Computed redesign of a nanobody against the translation inhibitor RaiA

The surface that the binder covers on its target, the ribosome-associated translation inhibitor RaiA from Ignavibacteriota, is small and strongly acidic. One helix supplies Pro14, Glu15, Glu18, Leu19 and Asp22, with Trp13 in the loop just before it. A second helix supplies Asp70, Lys71 and His74, with Asp68 in a neighboring loop. Leu19 is a greasy spot among the acids.

Target sequence: MIINVTARHFKAWPELHELVVDAANGFLKYNESITRTDIVLSEENDKFIEFTVHVNSHTFHGEATGADFDKALHGASDKIVAQLRKLKEKMTNHKGKDVPEFLG

The binder is a nanobody, numbered here sequentially along its chain and not by an antibody scheme.

Starting design: QVQLVESGGALVQPGGSLRLSCAASGFITGVKAMRWYRQAPGKEREWVAGMVVSTGKPSYEDSVKGRFTISRDDARNTVYLQMNSLKPEDTAVYYCNVFSRESYWGQGTQVTVSS

Modelled complex:
Amino acid sequence: MIINVTARHFKAWPELHELVVDAANGFLKYNESITRTDIVLSEENDKFIEFTVHVNSHTFHGEATGADFDKALHGASDKIVAQLRKLKEKMTNHKGKDVPEFLG
Amino acid sequence: QVQLVESGGALVQPGGSLRLSCAASGFITGVKAMRWYRQAPGKEREWVAGMVVSTGKPSYEDSVKGRFTISRDDARNTVYLQMNSLKPEDTAVYYCNVFSRESYWGQGTQVTVSS
């Protein structure tokens, strides 16, 4: 998986960078077909994190703000995980190999 | 509730060494990161050192690289900051931080580096 991190108008310290990369790698537990995750960080007012996760023909977005990046990370990650879980349920329930049964 | 308690802050001469300790008063599950911050007089609190638990990899702010070492003792539920070659600009209150589902902060311990 390709991971791209963009910190808007500030320099993300090393631990913050590693922490968000680690969160993105953690998404693979829910879908091994993730090809890219783009991460945007901002701190103009509140701390902000946005994930854009690319899975084959799907793109999932999850973003959050918080008083610190820990809260923003928790909120944004939960939104991505919820979407990935829903996709996994669909694929498991249909038991398709390359194309789901009722989709193919 | 879990509380963090820092200790080891002292007055030392330039070039000296200190070891800070941070003990948790309870059990914390799902720890993702452990950090040390500091706040100098008249400045904002700043990140100094951190460790992401999943990788175990430490990282440091540029001005402390090679002088400070973050470590942990899981058996004692304790985080350390070994500080060597201390400089007057290291004078600050040092805070421990642990991130799991939420962020836990200690009260801070004063480090003063002065002749």

In the starting model, the binder's Arg35 (CDR1) lay against the target's Glu15 and formed salt bridges with Glu15 and Asp70. Trp47, a framework residue, covered Trp13, Pro14 and Glu15. In CDR2, Val52 sat against Glu18, Leu19 and Asp22, Ser54 hydrogen-bonded to Asp22, and Lys57 lay along Glu18. In CDR3, Phe99 rested on Leu19 and Asp70, and Ser103 hydrogen-bonded to Asp70. All structures and all effects on binding reported here were computed with a structure prediction model; none was measured. Each step was compared with the running best, which at first was the starting design.

Step 1. Following lysine in place of Arg35 and aspartate in place of Ser103, the binder–target complex was predicted to show severely impaired binding. Arg35 had paired with the target's Glu15 and Asp70, and Ser103 had hydrogen-bonded to Asp70; the model gave no dependable placement for either new residue. Lysine keeps the positive charge, whereas aspartate sets a negative charge beside an acid, so repulsion at 103 is a plausible cause. The pair does not separate the two effects. The running best was unchanged.

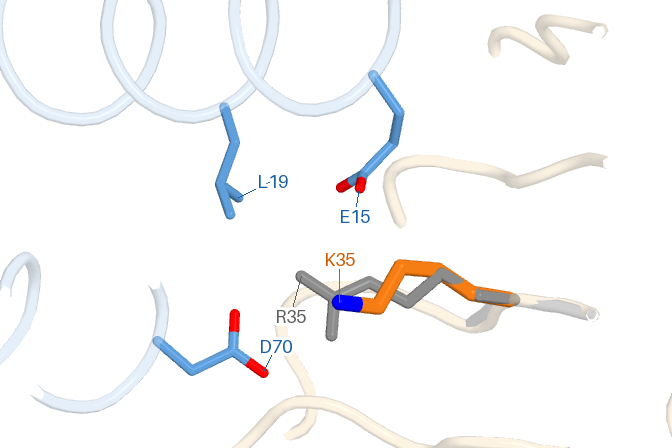
Close-up of lysine in place of Arg35, laid onto the earlier design's pose, with the old side chain in gray, the new one in orange and the target's Glu15, Leu19 and Asp70 in blue. Only one of the repeated predictions is pictured each time, with dashes for its possible hydrogen bonds; the text counts only contacts that most of the models share.

Step 2. Introduced into the running best, glutamine in place of Ser59 and aspartate in place of Asn97 produced a large predicted loss in binding to the target. Ser59, in CDR2, had only grazed the target's Pro14 and Glu15, and Asn97, in CDR3, had only grazed Asp70. Neither replacement was placed reliably. A new negative charge near Asp70 may have contributed, but the share of each replacement is unknown. The running best stayed as it was.

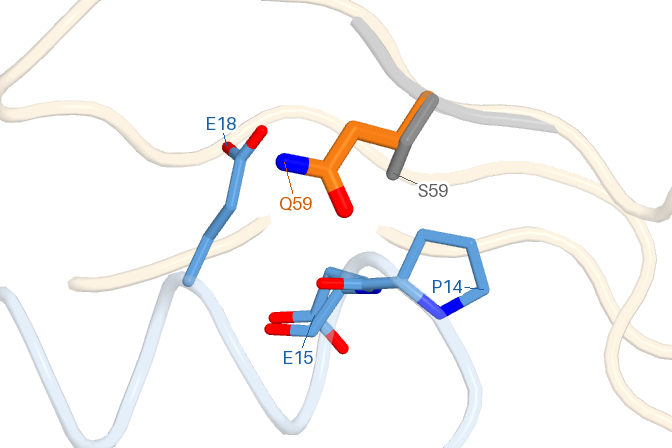
Close-up of glutamine in place of Ser59, laid onto the earlier design's pose, with the target's Pro14, Glu15 and Glu18.

Step 3. What happened to predicted binding with lysine in place of Gly50 was that it went down sharply. Gly50, in CDR2, had made only slight contact with the target's Glu15, and the model found no trustworthy position for the lysine. Its charge should suit a glutamate, so the likelier problem is bulk, where glycine had no side chain at all. The replacement was not kept.

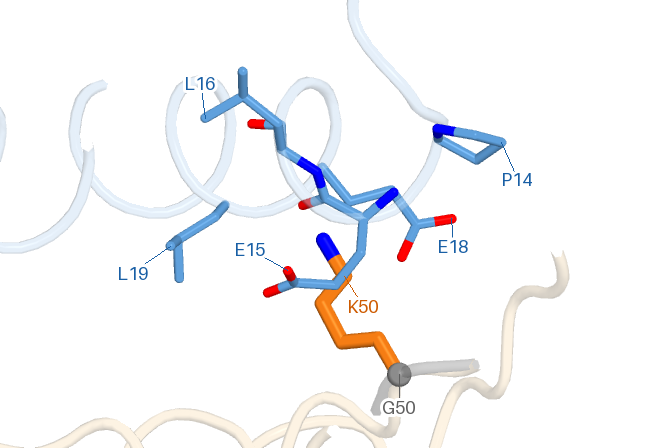
Close-up of lysine in place of Gly50, laid onto the earlier design's pose, with the target's Pro14, Glu15, Leu16, Glu18 and Leu19.

Step 4. When alanine was put into the binder in place of Ser100, predicted affinity for the target held. Ser100, in CDR3, had made no steady contact with the target. In the new model the backbone of Ala100 hydrogen-bonded to the target's His74, as did the backbone of Arg101; Lys32 also hydrogen-bonded to His74, and Phe99 now rested against it. These additions brought no predicted gain, and the serine hydroxyl was probably contributing little. The running best kept Ser100.

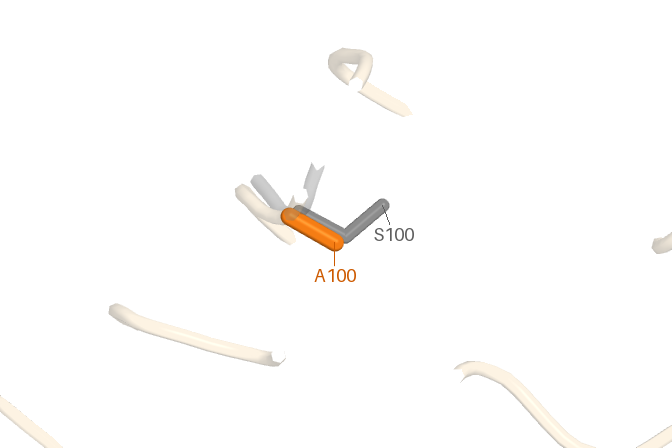
Close-up of alanine in place of Ser100; no target residue is close enough to be drawn.

Step 5. Following aspartate in place of Ser103, the binder–target complex was predicted to show severely impaired binding. Ser103 had hydrogen-bonded to the target's Asp70, and the aspartate could not be positioned with any assurance. Two negative charges would be expected to repel here, with the target's Asp68 also close by. This replacement was tested alone, so the predicted loss belongs to it. The running best was retained.

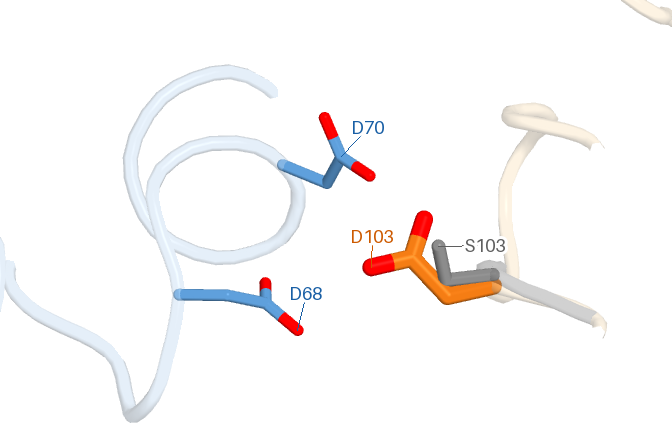
Close-up of aspartate in place of Ser103, laid onto the earlier design's pose, with the target's Asp68 and Asp70.

Step 6. Introduced into the running best, isoleucine in place of Arg35 and tyrosine in place of Ser59 produced a large predicted loss in binding to the target. Arg35 had held salt bridges to the target's Glu15 and Asp70, while Ser59 had only skimmed Pro14 and Glu15. Neither new side chain settled into a believable position. Isoleucine cannot pair with acids, which probably hurt, though the tyrosine's part cannot be told apart. Neither replacement was carried forward.

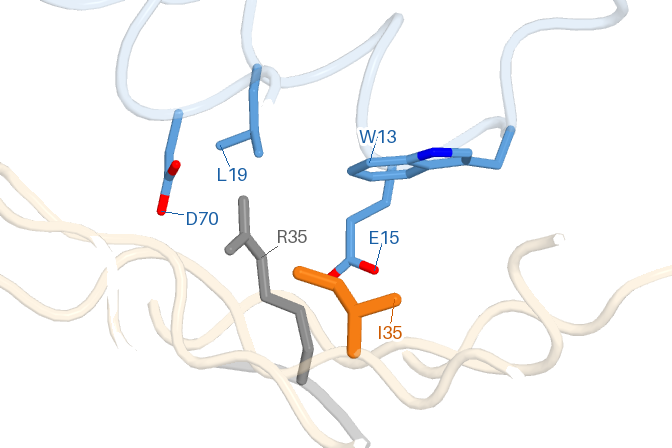
Close-up of isoleucine in place of Arg35, with the target's Trp13, Glu15, Leu19 and Asp70.

Step 7. What happened to predicted binding with arginine in place of Val52 was that it went down sharply. Val52, in CDR2, had sat against the target's Glu18, Leu19 and Asp22; the arginine had no reliable placement. The nearby acids might seem to invite a positive charge, but a long, charged side chain is probably a poor substitute for a compact, greasy one facing Leu19. The running best kept Val52.

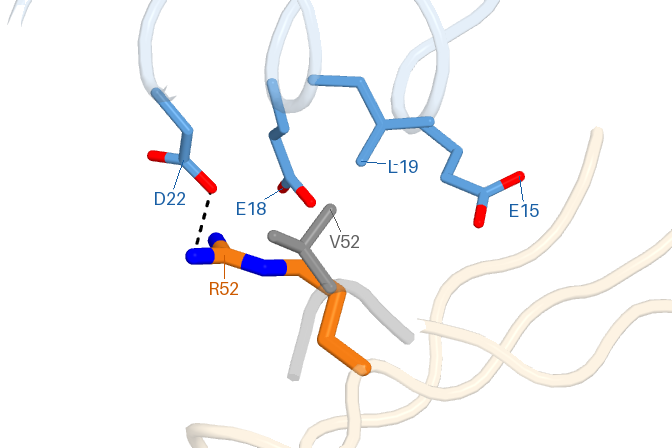
Close-up of arginine in place of Val52, with the target's Glu15, Glu18, Leu19 and Asp22.

Step 8. When histidine was put into the binder in place of Arg35, predicted affinity for the target fell sharply. The salt bridges to the target's Glu15 and Asp70 were replaced by no clear arrangement. Histidine is shorter than arginine and often uncharged, so it is probably a weaker partner for two acids. As the only replacement in this step, it accounts for the predicted loss. Arg35 stayed.

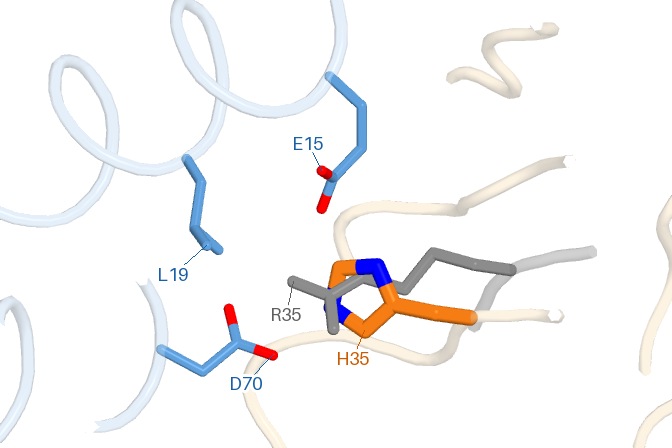
Close-up of histidine in place of Arg35, with the target's Glu15, Leu19 and Asp70.

Step 9. Following threonine in place of Ser103, the binder–target complex was predicted to show improved binding. The hydrogen bond to the target's Asp70 was present before and after. Threonine keeps serine's hydroxyl and adds a methyl group, and that small extra bulk may help, although the listed contacts show no difference. Thr103 was carried forward into a new running best.

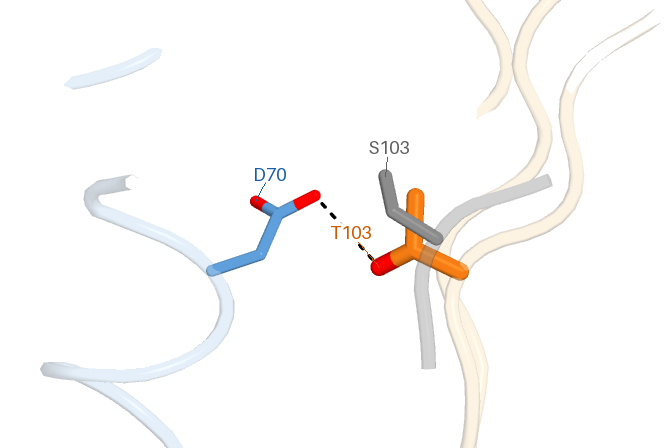
Close-up of threonine in place of Ser103, with the target's Asp70.

Step 10. Introduced into the running best, tyrosine in place of Phe99 produced no net predicted change in binding to the target. Phe99, in CDR3, now lay against the target's Leu19, Asp70, Leu73 and His74; the tyrosine touched Leu19 and Asp70, while Val52 gained contact with Glu15. Tyrosine retains the aromatic ring, which may be why so little changed. The running best kept Phe99.

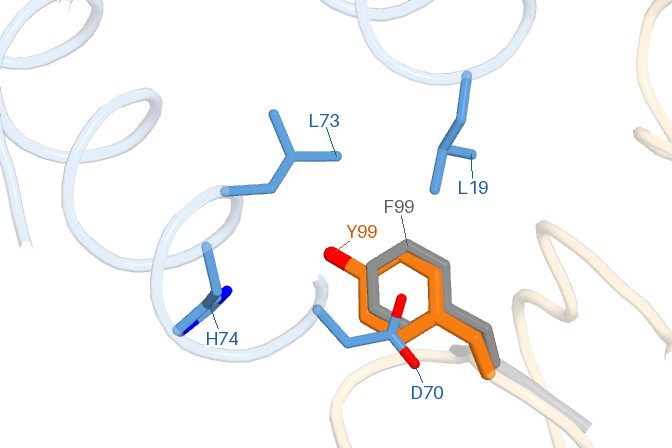
Close-up of tyrosine in place of Phe99, with the target's Leu19, Asp70, Leu73 and His74.

Step 11. What happened to predicted binding with phenylalanine in place of Ser54 was that it went down sharply. Ser54, in CDR2, had hydrogen-bonded to the target's Asp22, and the phenylalanine met that residue only lightly. Trp47 lost its contact with Pro14 and Val52 its contact with Asp22. Ala33 reached Leu19 and Trp47 hydrogen-bonded to Glu15, but these gains did not compensate. A large greasy ring is probably a poor partner for an exposed acid. Ser54 remained.

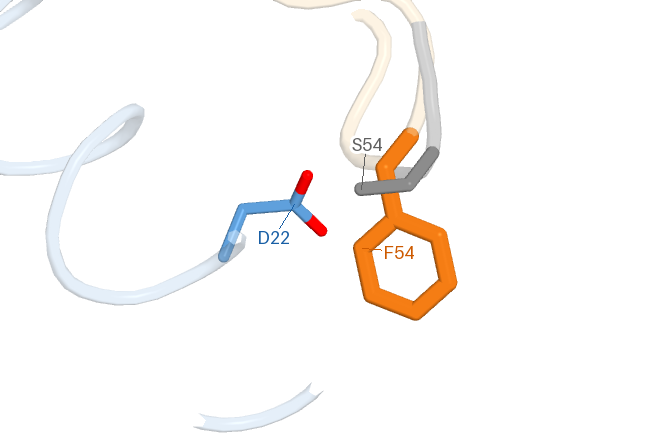
Close-up of phenylalanine in place of Ser54, with the target's Asp22.

Step 12. When leucine was put into the binder in place of Phe99, predicted affinity for the target fell sharply. Phe99 had lain across the target's Leu19, Asp70, Leu73 and His74, and the leucine had no dependable position there. Leucine is also greasy, so a loss of greasiness does not account for the drop, and the contacts give no clear reason. Phe99 was retained.

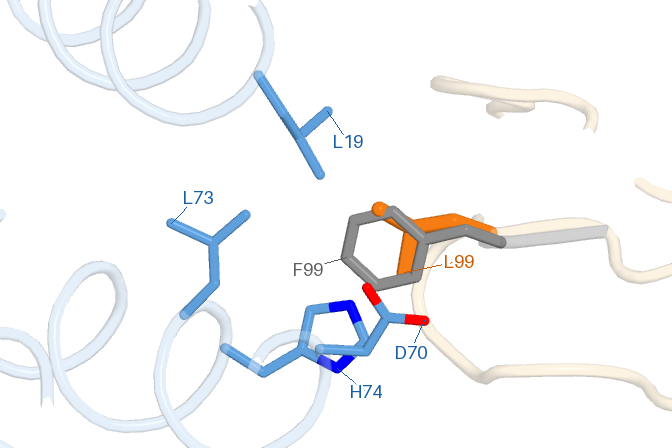
Close-up of leucine in place of Phe99, with the target's Leu19, Asp70, Leu73 and His74.

Step 13. Following alanine in place of Arg35 and isoleucine in place of Thr103, the binder–target complex was predicted to show severely impaired binding. Arg35 had made salt bridges to the target's Glu15 and Asp70, and Thr103 a hydrogen bond to Asp70. Neither new side chain can form such polar links, which probably explains the loss, but the two contributions cannot be divided. The running best was unchanged.

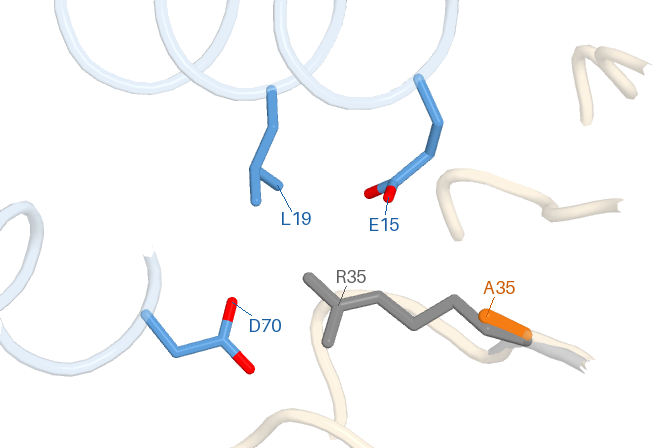
Close-up of alanine in place of Arg35, laid onto the earlier design's pose, with the target's Glu15, Leu19 and Asp70.

Step 14. Introduced into the running best, threonine in place of Pro58 and lysine in place of Arg101 produced a predicted gain in binding to the target. Position 58, in CDR2, made no steady contact with the target before or after. At 101, in CDR3, the binder's backbone hydrogen-bonded to the target's His74 in both models. The contacts therefore do not explain the gain, and neither replacement can be credited alone. Thr58 and Lys101 joined Thr103 in a new running best.

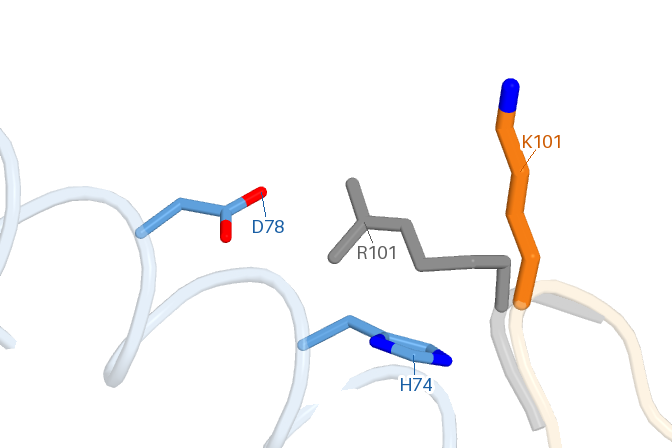
Close-up of lysine in place of Arg101, with the target's His74 and Asp78.

Step 15. What happened to predicted binding with isoleucine in place of Val52 and arginine in place of Lys101 was that it went down. Ile52 kept Val52's contacts with the target's Glu18, Leu19 and Asp22 and added Glu15, while the backbone at 101 still hydrogen-bonded to His74. Nothing in these contacts explains the loss, and the pair leaves its source open. Val52 and Lys101 stayed.

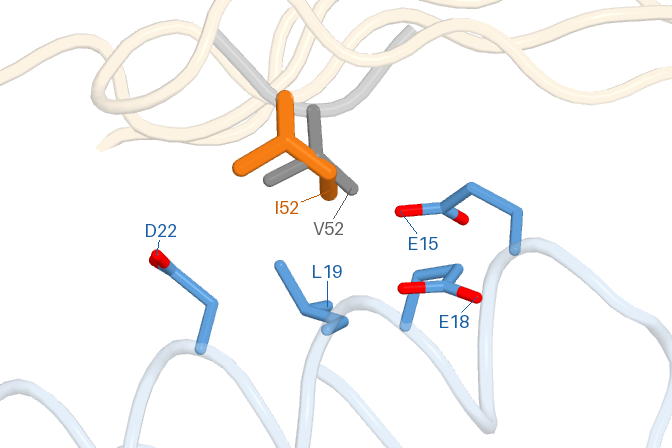
Close-up of isoleucine in place of Val52, with the target's Glu15, Glu18, Leu19 and Asp22.

Step 16. When histidine was put into the binder in place of Gly50, predicted affinity for the target fell sharply. Glycine had made only marginal contact with the target's Glu15, and the model offered no convincing location for the histidine. As with lysine at this position, the added bulk is the simplest explanation. Gly50 was kept.

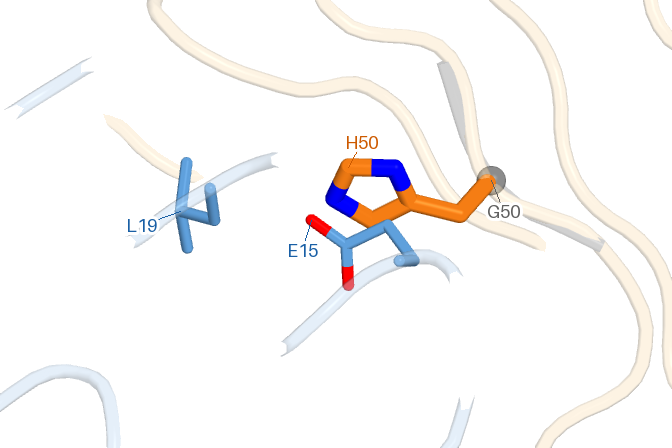
Close-up of histidine in place of Gly50, laid onto the earlier design's pose, with the target's Glu15 and Leu19.

Step 17. Following alanine in place of Ser100 and arginine in place of Lys101, the binder–target complex was predicted to show impaired binding. The backbones at 100 and 101 both kept their hydrogen bonds to the target's His74, and Arg101 added a salt bridge to Asp78. The contacts thus point the opposite way from the prediction and do not explain it. The running best kept Ser100 and Lys101.

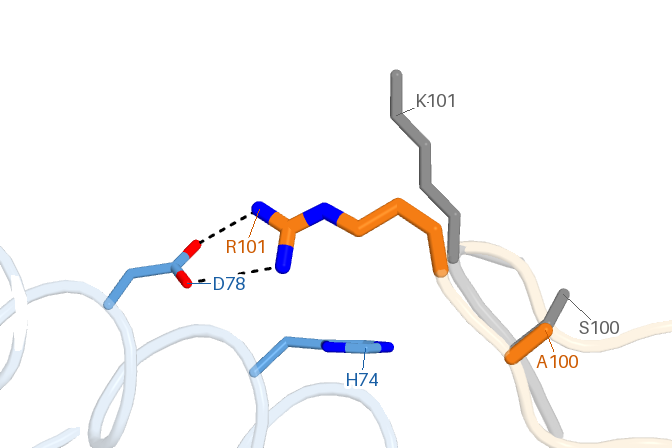
Close-up of alanine in place of Ser100 and arginine in place of Lys101, with the target's His74 and Asp78.

Step 18. Introduced into the running best, glycine in place of Phe99 produced a predicted gain in binding to the target. Phe99 had covered the target's Leu19, Asp70, Leu73 and His74; Gly99 touched only Asp70, and lightly. Around it, Ala33 came to rest on Leu19, Lys101 lay against His74, and the backbone of Thr103 hydrogen-bonded to Asp68. The backbone hydrogen bonds from 100 and 101 to His74 were lost. Removing the large side chain may have let its neighbors take over this surface. Gly99 was carried forward.

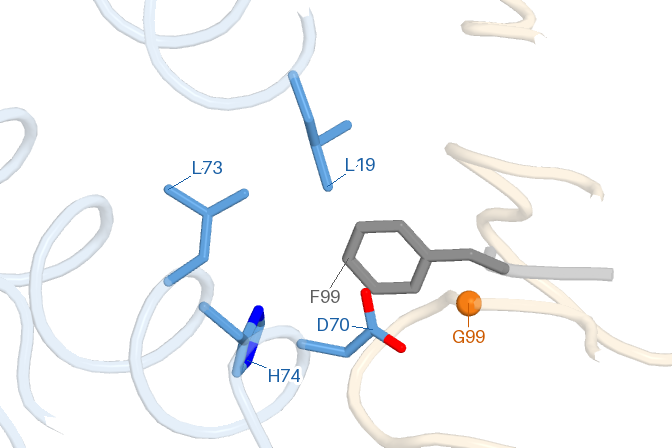
Close-up of glycine in place of Phe99, with the target's Leu19, Asp70, Leu73 and His74.

The overall best was therefore the design from step 18, which carries Thr58, Gly99, Lys101 and Thr103. Its predicted binding was far better than that of the starting design.

Final design: QVQLVESGGALVQPGGSLRLSCAASGFITGVKAMRWYRQAPGKEREWVAGMVVSTGKTSYEDSVKGRFTISRDDARNTVYLQMNSLKPEDTAVYYCNVGSKETYWGQGTQVTVSS

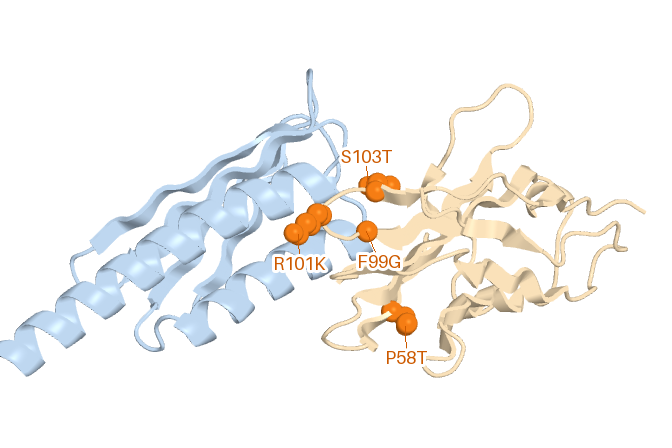
The whole final complex, with the target in pale blue, the binder in pale orange and the side chains that differ from the start as orange spheres.

What this target wants from a binder, as far as the predictions show, is positive charge and small hydrogen-bonding side chains facing its acids, with compact greasy contact at Leu19. The predictions favor arginine at 35, bridging Glu15 and Asp70. Histidine alone was much worse there, and lysine, isoleucine and alanine failed only alongside other replacements, so lysine in particular is not settled. Lys57, paired with Glu18, and Trp47, covering Trp13, Pro14 and Glu15, fit the same picture but were never varied.

Position 103 favors a small hydroxyl side chain, with threonine ahead of serine, facing Asp68 and Asp70. Aspartate is to be avoided there; isoleucine was tried only with the loss of Arg35. Serine at 54 suits Asp22, and a bulky aromatic does not. Valine at 52 suits Leu19 and its surroundings, where arginine was much worse; isoleucine remains uncertain because it was paired with another change. Glycine at 50 should stay, since both larger side chains tried there brought large predicted losses. Serine at 59 reaches Pro14 and the backbone of Glu15 in the final model, but its replacements were never tested alone.

Position 99 follows no simple rule: glycine was favored over phenylalanine, tyrosine matched phenylalanine, and leucine was much worse. Lysine at 101 was on the better side of every comparison with arginine, though always with a second replacement present, so that preference is likely but not isolated. More contacts did not always mean better predicted binding, and a new contact is best treated as a clue, not as proof of a gain.